The surface covered by the binder lay mainly along one helix of the target, a nucleotidyltransferase family protein from Paracoccaceae. That helix presented acidic and basic side chains beside a nonpolar patch of leucine and alanine, and neighbouring helices and a proline-containing loop formed the rim of the site.

Target sequence: MTGPRLAALVLAAGESRRFGASDKLLAPVNGAPMVAASMRLSLRPGISRRLVVASAAEVGDLARALGLDALMVRRGQPQSHSLRAGLHALRAEADRILVLLGDMPFLHAADIDALIAMPPDLPVCATDGQICMPPALFPAPWFDRLAATEGDRGAGGLLAEIPAGSRQFIRPERLRDIDRPADLP

Starting sequence of the 65-residue minibinder: MTEAERERRRRGMPPLSEKTFRILIAAARASEDPEAMTGRILKFLKENMTPEDFEKSMAEYRAAQ

Co-folded model of the target and the binder:
């Protein structure tokens, strides 16, 4: 018998006002689309389901080409909407969900492995030493709370409830998100 | 017209663009196993494009190498 079923959920439907008309998640980072880095992290051994929530057709096509499922949502929805849609699609087949953001391309596979290695019945998040953020792991008892998140306080408020002992330090340079063109390396 | 193209059209999705073609190839080349990933991605492209569009995009990609 294997351990708890682990699904990966990549949130990639966000718009970037600071990228203007450009598709932020498709901008090259190290020669590949930014979002591809997060999609590749989902390919870790032991992950049984992989889902991207996307609004741009190109992001959905990239996900499917890389072996992930893609759930397409309308543009302009809050991140809580994408999280809820992805959770609804995954919850019948998962005991834990790993949440990744499409705009954090500098994480290492070892960072993800360290999170997965934490006790499977507890929530886990990354931390830079100051705040909790994705990547985060949620066990099934937390799924109803995840589904109830709304608006601006949604997932962020829930992450703050994760106990200090369940927060995995990751060097801030690897947790860096890209929000505007000047953030590109 | 492939079944994948019919499904994209039923959903109101655009045809798979030349830009998307290049994006997928770039992702394959940046992977840990570029040869295997390129094979997977070429299969996906053939299944999601007309043969005419695929050959046109492939020819343009080769010319840019």
């Amino acid at each position: 018998m294997t351990g708890p079923r682990l699904a990966a959920l990549v949130l990639a439907a966000g718009e970037s006002r600071r990228f203007g008309a450009s598709d932020k998640l498709l901008a090259p980072v190290n020669g590949a689309p930014m979002v591809a880095a997060s999609m590749r992290l989902s390919l870790r051994p032991g992950i049984s389901r992989r889902l991207v929530v996307a609004s741009a057709a190109e992001v959905g096509d990239l996900a499917r080409a890389l072996g992930l499922d893609a759930l397409m949502v309308r543009r302009g929805q809050p991140q809580s909407h994408s999280l809820r849609a992805g959770l609804h699609a995954l919850r019948a087949e998962a005991d834990r969900i790993l949440v990744l953001l499409g705009d954090m391309p500098f994480l290492h596979a070892a960072d993800i492995d360290a999170l997965i290695a934490m006790p499977p019945d507890l929530p886990v998040c990354a931390t830079d030493g100051q705040i909790c953020m994705p990547p985060a792991l949620f066990p099934a008892p937390w799924f109803d709370r995840l589904a109830a998140t709304e608006g601006d306080r949604g997932a962020g408020g829930l992450l703050a409830e994760i106990p200090a002992g369940s927060r995995q330090f990751i060097r801030p340079e690897r947790l860096r998100d890209i929000d505007r063109p000047a953030d590109l390396p | 017209m492939t079944e994948a193209e019919r499904e994209r059209r039923r959903r109101g999705m655009p045809p798979l663009s030349e830009k998307t073609f290049r994006i997928l190839i770039a992702a394959a080349r940046a992977s840990e196993d570029p040869e295997a990933m390129t094979g997977r991605i070429l299969k996906f492209l053939k299944e999601n494009m007309t043969p005419e569009d695929f050959e046109k995009s492939m020819a343009e990609y080769r010319a840019a190498q």

All structures and effects on binding described here were computed rather than measured. In the starting design, the binder's second helix placed Thr20 against target Asp61, Ile23 against Leu26 and Pro33, and Leu24 against Leu62 and Ala65. From its third helix, Met37, Arg40, Ile41 and Phe44 covered target Asp61 and Arg64 through Leu66. Each variant was built on, and compared with, the best design at that point, called the working design.

F44Y added a hydroxyl to binder Phe44, a third-helix residue lying against target Asp61, Arg64 and Ala65. The replacement likely made a much tighter binder than the starting design. Tyr44 kept those contacts and formed a hydrogen bond to Asp61, suggesting that a ring with a polar tip suited this partly charged surface. The variant became the working design.

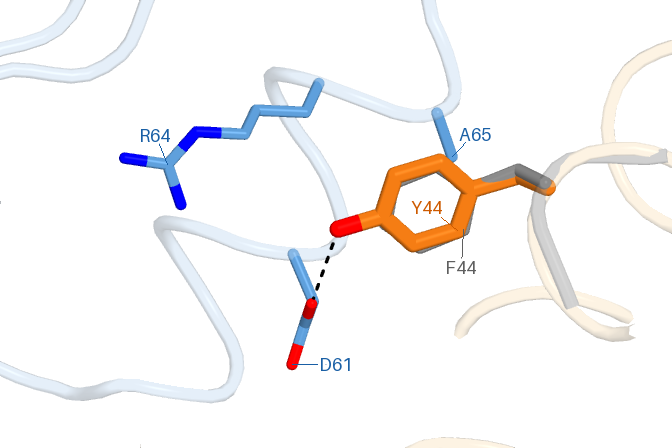
F44Y beside target Asp61, Arg64 and Ala65, with the old side chain in gray, the new one in orange and target residues in blue. The close-ups each come from a single predicted structure, whose polar contacts are dashed; some don't hold up in repeat predictions, and the text doesn't count them.

M13T/T38I changed binder Met13, a loop residue then resting on target Arg64, and Thr38, a third-helix residue without a regular partner on the target. Binding was predicted to be greatly weakened. The variant could not be placed reliably on the target, so no contacts were available to explain the loss or assign it to either replacement.

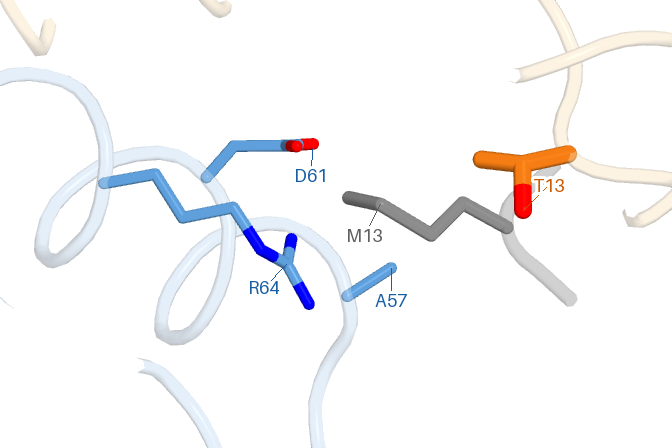
M13T with target Ala57, Asp61 and Arg64.

L16F enlarged binder Leu16, a loop residue that only grazed target Asp61. In terms of modelled binding, this was a large step backward. Phe16 lay against Asp61, but binder Thr20 lost its contact with target Glu58. The rigid ring may have been too bulky to let the start of the second helix settle, and leucine was retained.

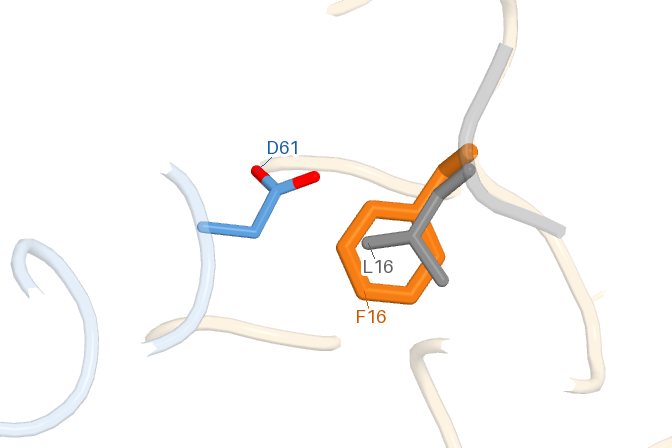
L16F beside target Asp61.

K19I/L24H altered the binder's second helix, where Lys19 formed a salt bridge with target Glu58 and Leu24 covered target Leu62 and Ala65. Predicted binding trailed far behind that of the working design, and no dependable arrangement of the complex emerged. Isoleucine could not supply the salt bridge, and polar histidine probably matched the nonpolar patch poorly, but their effects were not separated.

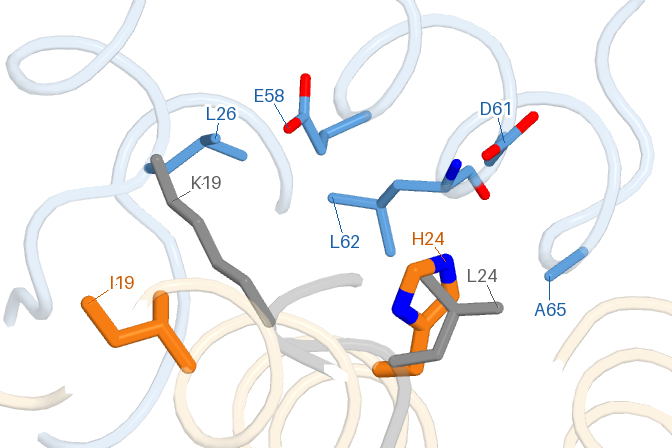
L24H and K19I with target Leu26, Glu58, Asp61, Leu62 and Ala65.

L24I exchanged the same binder leucine, over target Leu62 and Ala65, for its beta-branched isomer. This variant was expected to bind more strongly. Ile24 kept both partners and reached Asp61, while binder Ile23, Ala27 and Arg40 gained contacts with target Leu62, Leu66 and Gly67, respectively. Closer nonpolar packing apparently outweighed losses that included the salt bridge from binder Lys19. L24I was carried forward.

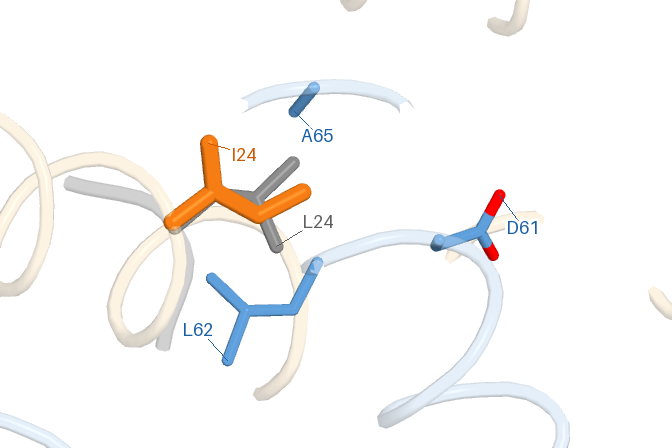
L24I with target Asp61, Leu62 and Ala65.

R40L/Y44A shortened two side chains on the binder's third helix: Arg40, which lay over target Leu66 and Gly67, and Tyr44, which engaged target Asp61, Arg64 and Ala65. The pair was predicted to make a far looser binder, whose position on the target was uncertain. Losing the ring and its hydrogen bond was a plausible cause, although the arginine replacement could also have contributed.

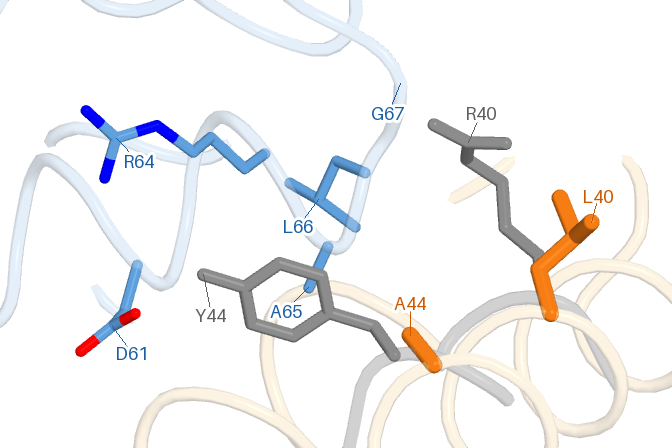
Y44A and R40L laid onto the earlier design's pose, with target Asp61, Arg64, Ala65, Leu66 and Gly67.

L16V/I41A trimmed binder Leu16, now against target Asp61, and third-helix Ile41, against target Ala65. The computed verdict was improved binding. Val16 still met Asp61, whereas Ala41 scarcely reached Ala65, and some packing elsewhere disappeared. The contacts did not explain the gain, though smaller side chains may have relieved crowding. Both replacements entered the working design, their individual contributions unknown.

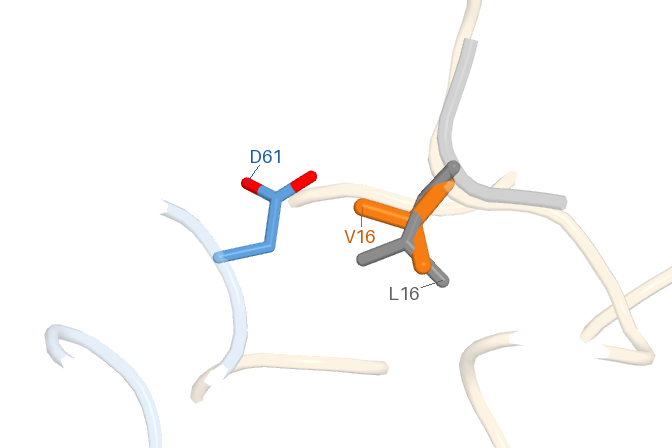
L16V beside target Asp61.

A28F/R40L replaced binder Ala28, a second-helix residue just within reach of target Leu66, and binder Arg40, which spanned target Ala65, Leu66 and Gly67. For predicted binding, this was a major setback. Phe28 covered Ala65 and Leu66, but Leu40 made no lasting contact. Binder Met37 also left Leu66, and binder Glu32 lost its salt bridge to target Arg44. The new ring may have displaced the third helix, or leucine may have been too short to hold it in place.

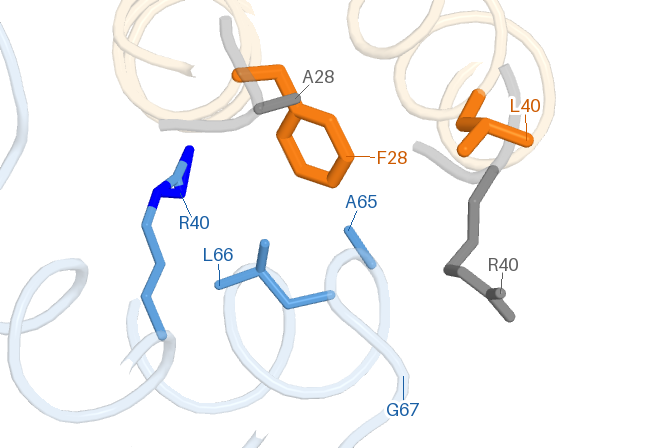
Binder replacements A28F and R40L with target Arg40, Ala65, Leu66 and Gly67.

T20K/A41V enlarged two lightly engaged binder residues, Thr20 near target Glu58 and Asp61, and Ala41 near target Ala65. Modelled binding fell well short of the working design's, and the binder had no well-defined placement. Lysine might have complemented the nearby acids, but any such benefit was evidently insufficient in this pair. Crowding at either position remained a possible explanation.

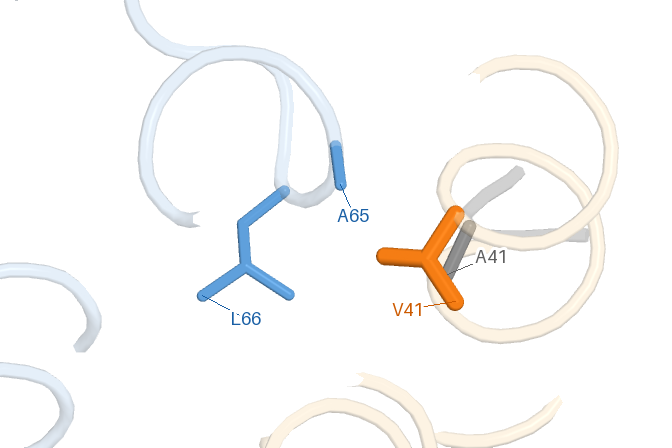
A41V laid onto the earlier design's pose, with target Ala65 and Leu66.

E32K reversed the charge of binder Glu32, the loop residue paired with target Arg44. The variant was expected to bind about as strongly as the working design. Lys32 found no stable partner, which suggested that this peripheral salt bridge contributed little, as is common for ion pairs exposed to water. Glutamate was kept.

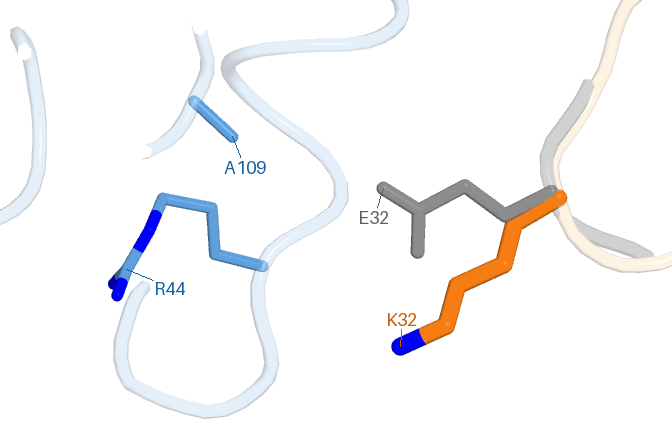
E32K with target Arg44 and Ala109.

E18K/T38I changed binder Glu18 and Thr38, on the second and third helices, neither of which consistently touched the target. The predicted binder was neither tighter nor looser, and the pair was not adopted. Both new side chains also stayed clear of the target. This tolerance pointed toward M13T as the cause of the earlier M13T/T38I loss, although the working design had since changed.

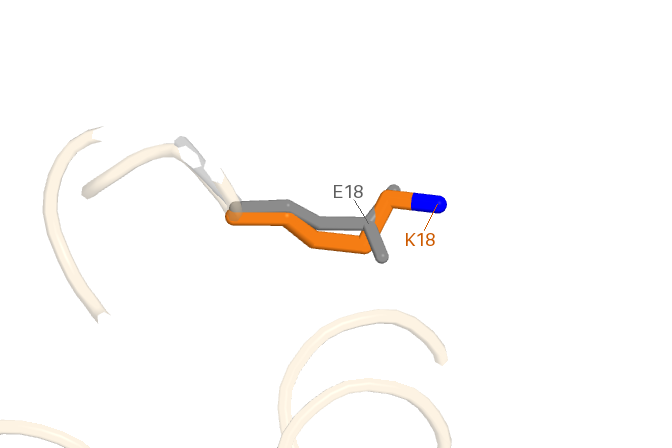
E18K, with no target residue close enough to be drawn.

A27I/A30V added bulk to the binder's second helix, where Ala27 sat against target Pro33 and Ala30 brushed target Ala32 and Arg40. Binding was computed to be sharply weakened. Ile27 contacted target Leu66 instead of Pro33, while Val30 remained at the fringe of target Arg40. Branched side chains may have fitted this close approach poorly, or favored the helix less than alanine did.

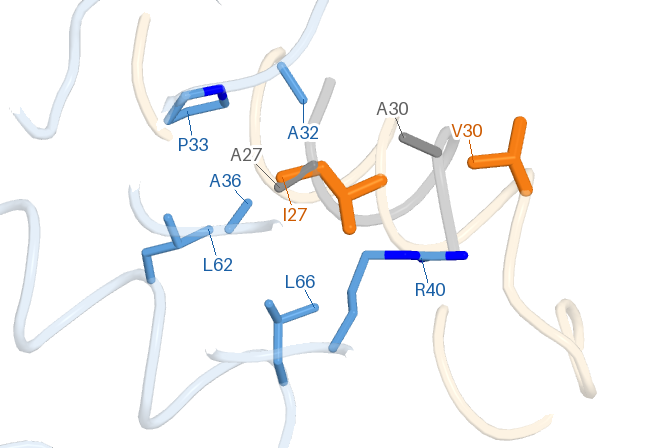
A27I and A30V with target Ala32, Pro33, Ala36, Arg40, Leu62 and Leu66.

R40Y put an aromatic ring in place of binder Arg40, over target Ala65, Leu66 and Gly67. In terms of predicted binding, it was neither a gain nor a loss. Tyr40 covered the same residues, implying that reach and packing surface mattered more here than positive charge. The working design retained arginine.

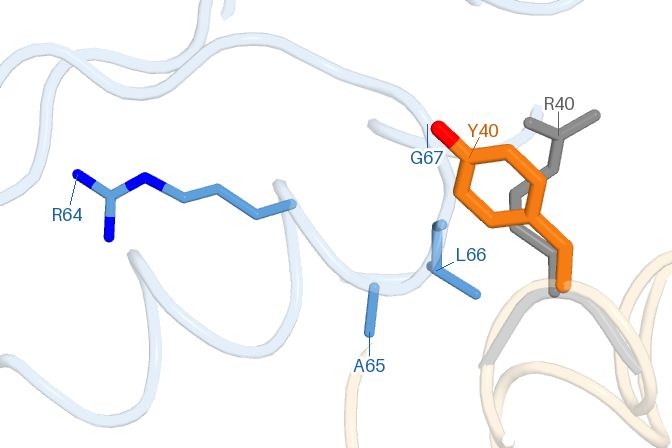
R40Y with target Arg64, Ala65, Leu66 and Gly67.

M13F replaced binder Met13, which by then made only glancing contact with target Ala57. Computed binding resembled that of the working design, which stayed as it was. Phe13 had no persistent contact with the target. If this loop position needed a large nonpolar residue, the reason may have lain within the binder's own fold.

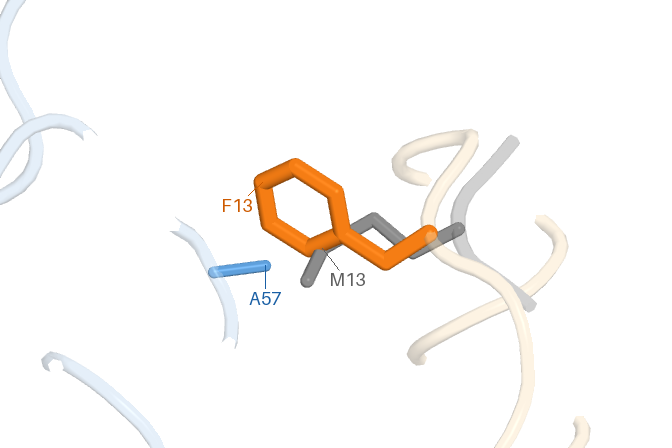
M13F near target Ala57.

Y44E substituted an acid for binder Tyr44, which hydrogen-bonded to target Asp61 and lay across Arg64 and Ala65. The variant was predicted to bind less strongly. Glu44 kept Arg64 and Ala65 but lost Asp61, and binder Val16 and Arg40 parted from target Asp61 and Leu66, respectively. A carboxylate could not donate the hydrogen bond and was probably repelled by the aspartate, so tyrosine stayed.

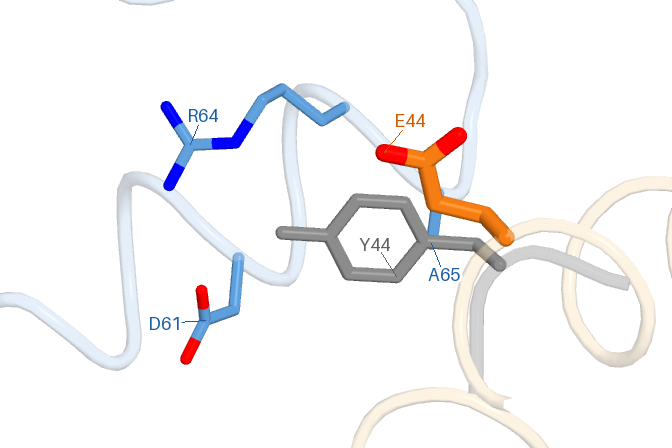
Y44E with target Asp61, Arg64 and Ala65.

I23M gave a longer, flexible side chain to binder Ile23, a second-helix residue resting on target Pro33. It likely left the modelled complex no tighter and no looser. Met23 reached target Leu26 and Glu58 as well as Pro33, but binder Val16 and Ala27 lost their target contacts. These shifts may have cancelled out, and the replacement was not carried forward.

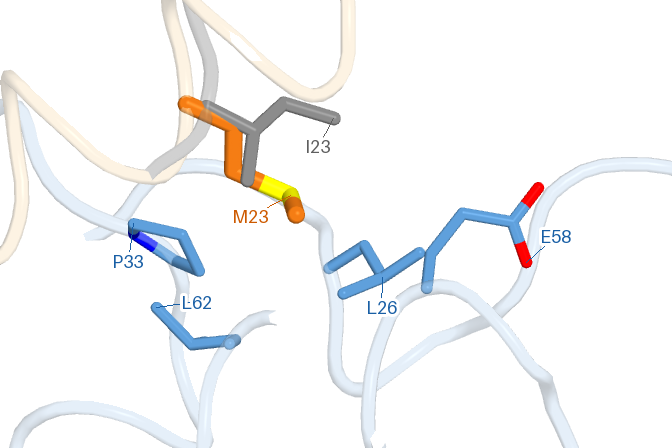
I23M with target Leu26, Pro33, Glu58 and Leu62.

A27I/R40E altered binder Ala27, next to target Pro33, and binder Arg40, over target Ala65 through Gly67. The prediction was for much weaker binding. Ile27 touched target Pro33, Leu62 and Leu66, yet Glu40 only skimmed Ala65, and binder Ile24 lost target Asp61. Both variants containing Ile27 had thus fared badly, consistent with limited room there. It was never tested alone, however, and the shorter, acidic Glu40 could also have been responsible.

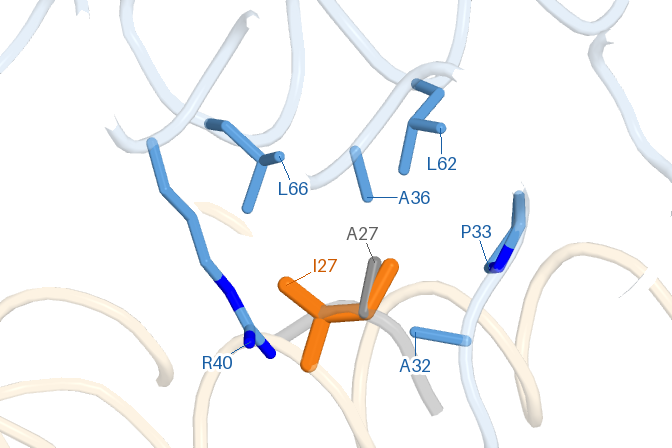
A27I with target Ala32, Pro33, Ala36, Arg40, Leu62 and Leu66.

Y61L replaced binder Tyr61, a fourth-helix residue with no sustained target contact. In predicted binding, it was a step neither forward nor back. Leu61 likewise remained outside the interface, presumably explaining the indifference, and tyrosine was retained.

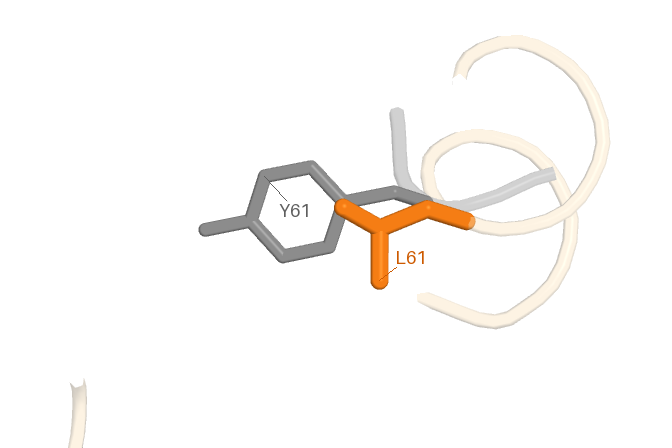
Y61L, with no target residue near enough to be drawn.

The best design overall carried L16V/L24I/I41A/F44Y and was predicted to bind far more strongly than the starting design, through a confidently modelled interface.

Final sequence: MTEAERERRRRGMPPVSEKTFRIIIAAARASEDPEAMTGRALKYLKENMTPEDFEKSMAEYRAAQ

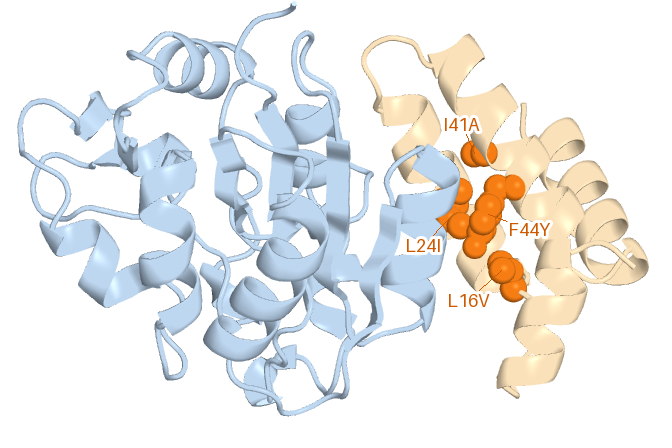
The whole final complex, with the target in pale blue, the binder in pale orange and the side chains that differ from the start as orange spheres.

The predictions favored a binder that covered the target helix from Asp61 to Gly67 with closely fitted side chains. The clearest preferences were tyrosine at binder position 44, combining ring packing with a hydrogen bond to target Asp61, and isoleucine at position 24, over target Leu62 and Ala65. Binder position 40 accepted arginine or tyrosine, both able to span target Ala65 through Gly67, and position 23 accepted isoleucine or methionine against target Pro33. The smaller binder residues Val16 and Ala41 were favored as a pair. Binder Met37 on target Leu66 and the salt bridge from binder Arg8 to target Asp61 were present but untested, whereas the salt bridge from binder Glu32 appeared dispensable.

The predictions disfavored an acid at binder position 44 and phenylalanine at position 16. Less directly, because the replacements came in pairs, they argued against added bulk at binder positions 20, 27, 28, 30 and 41, threonine at 13, histidine at 24, leucine or glutamate at 40, and alanine at 44. On this surface, a close fit appeared to count for more than a larger side chain.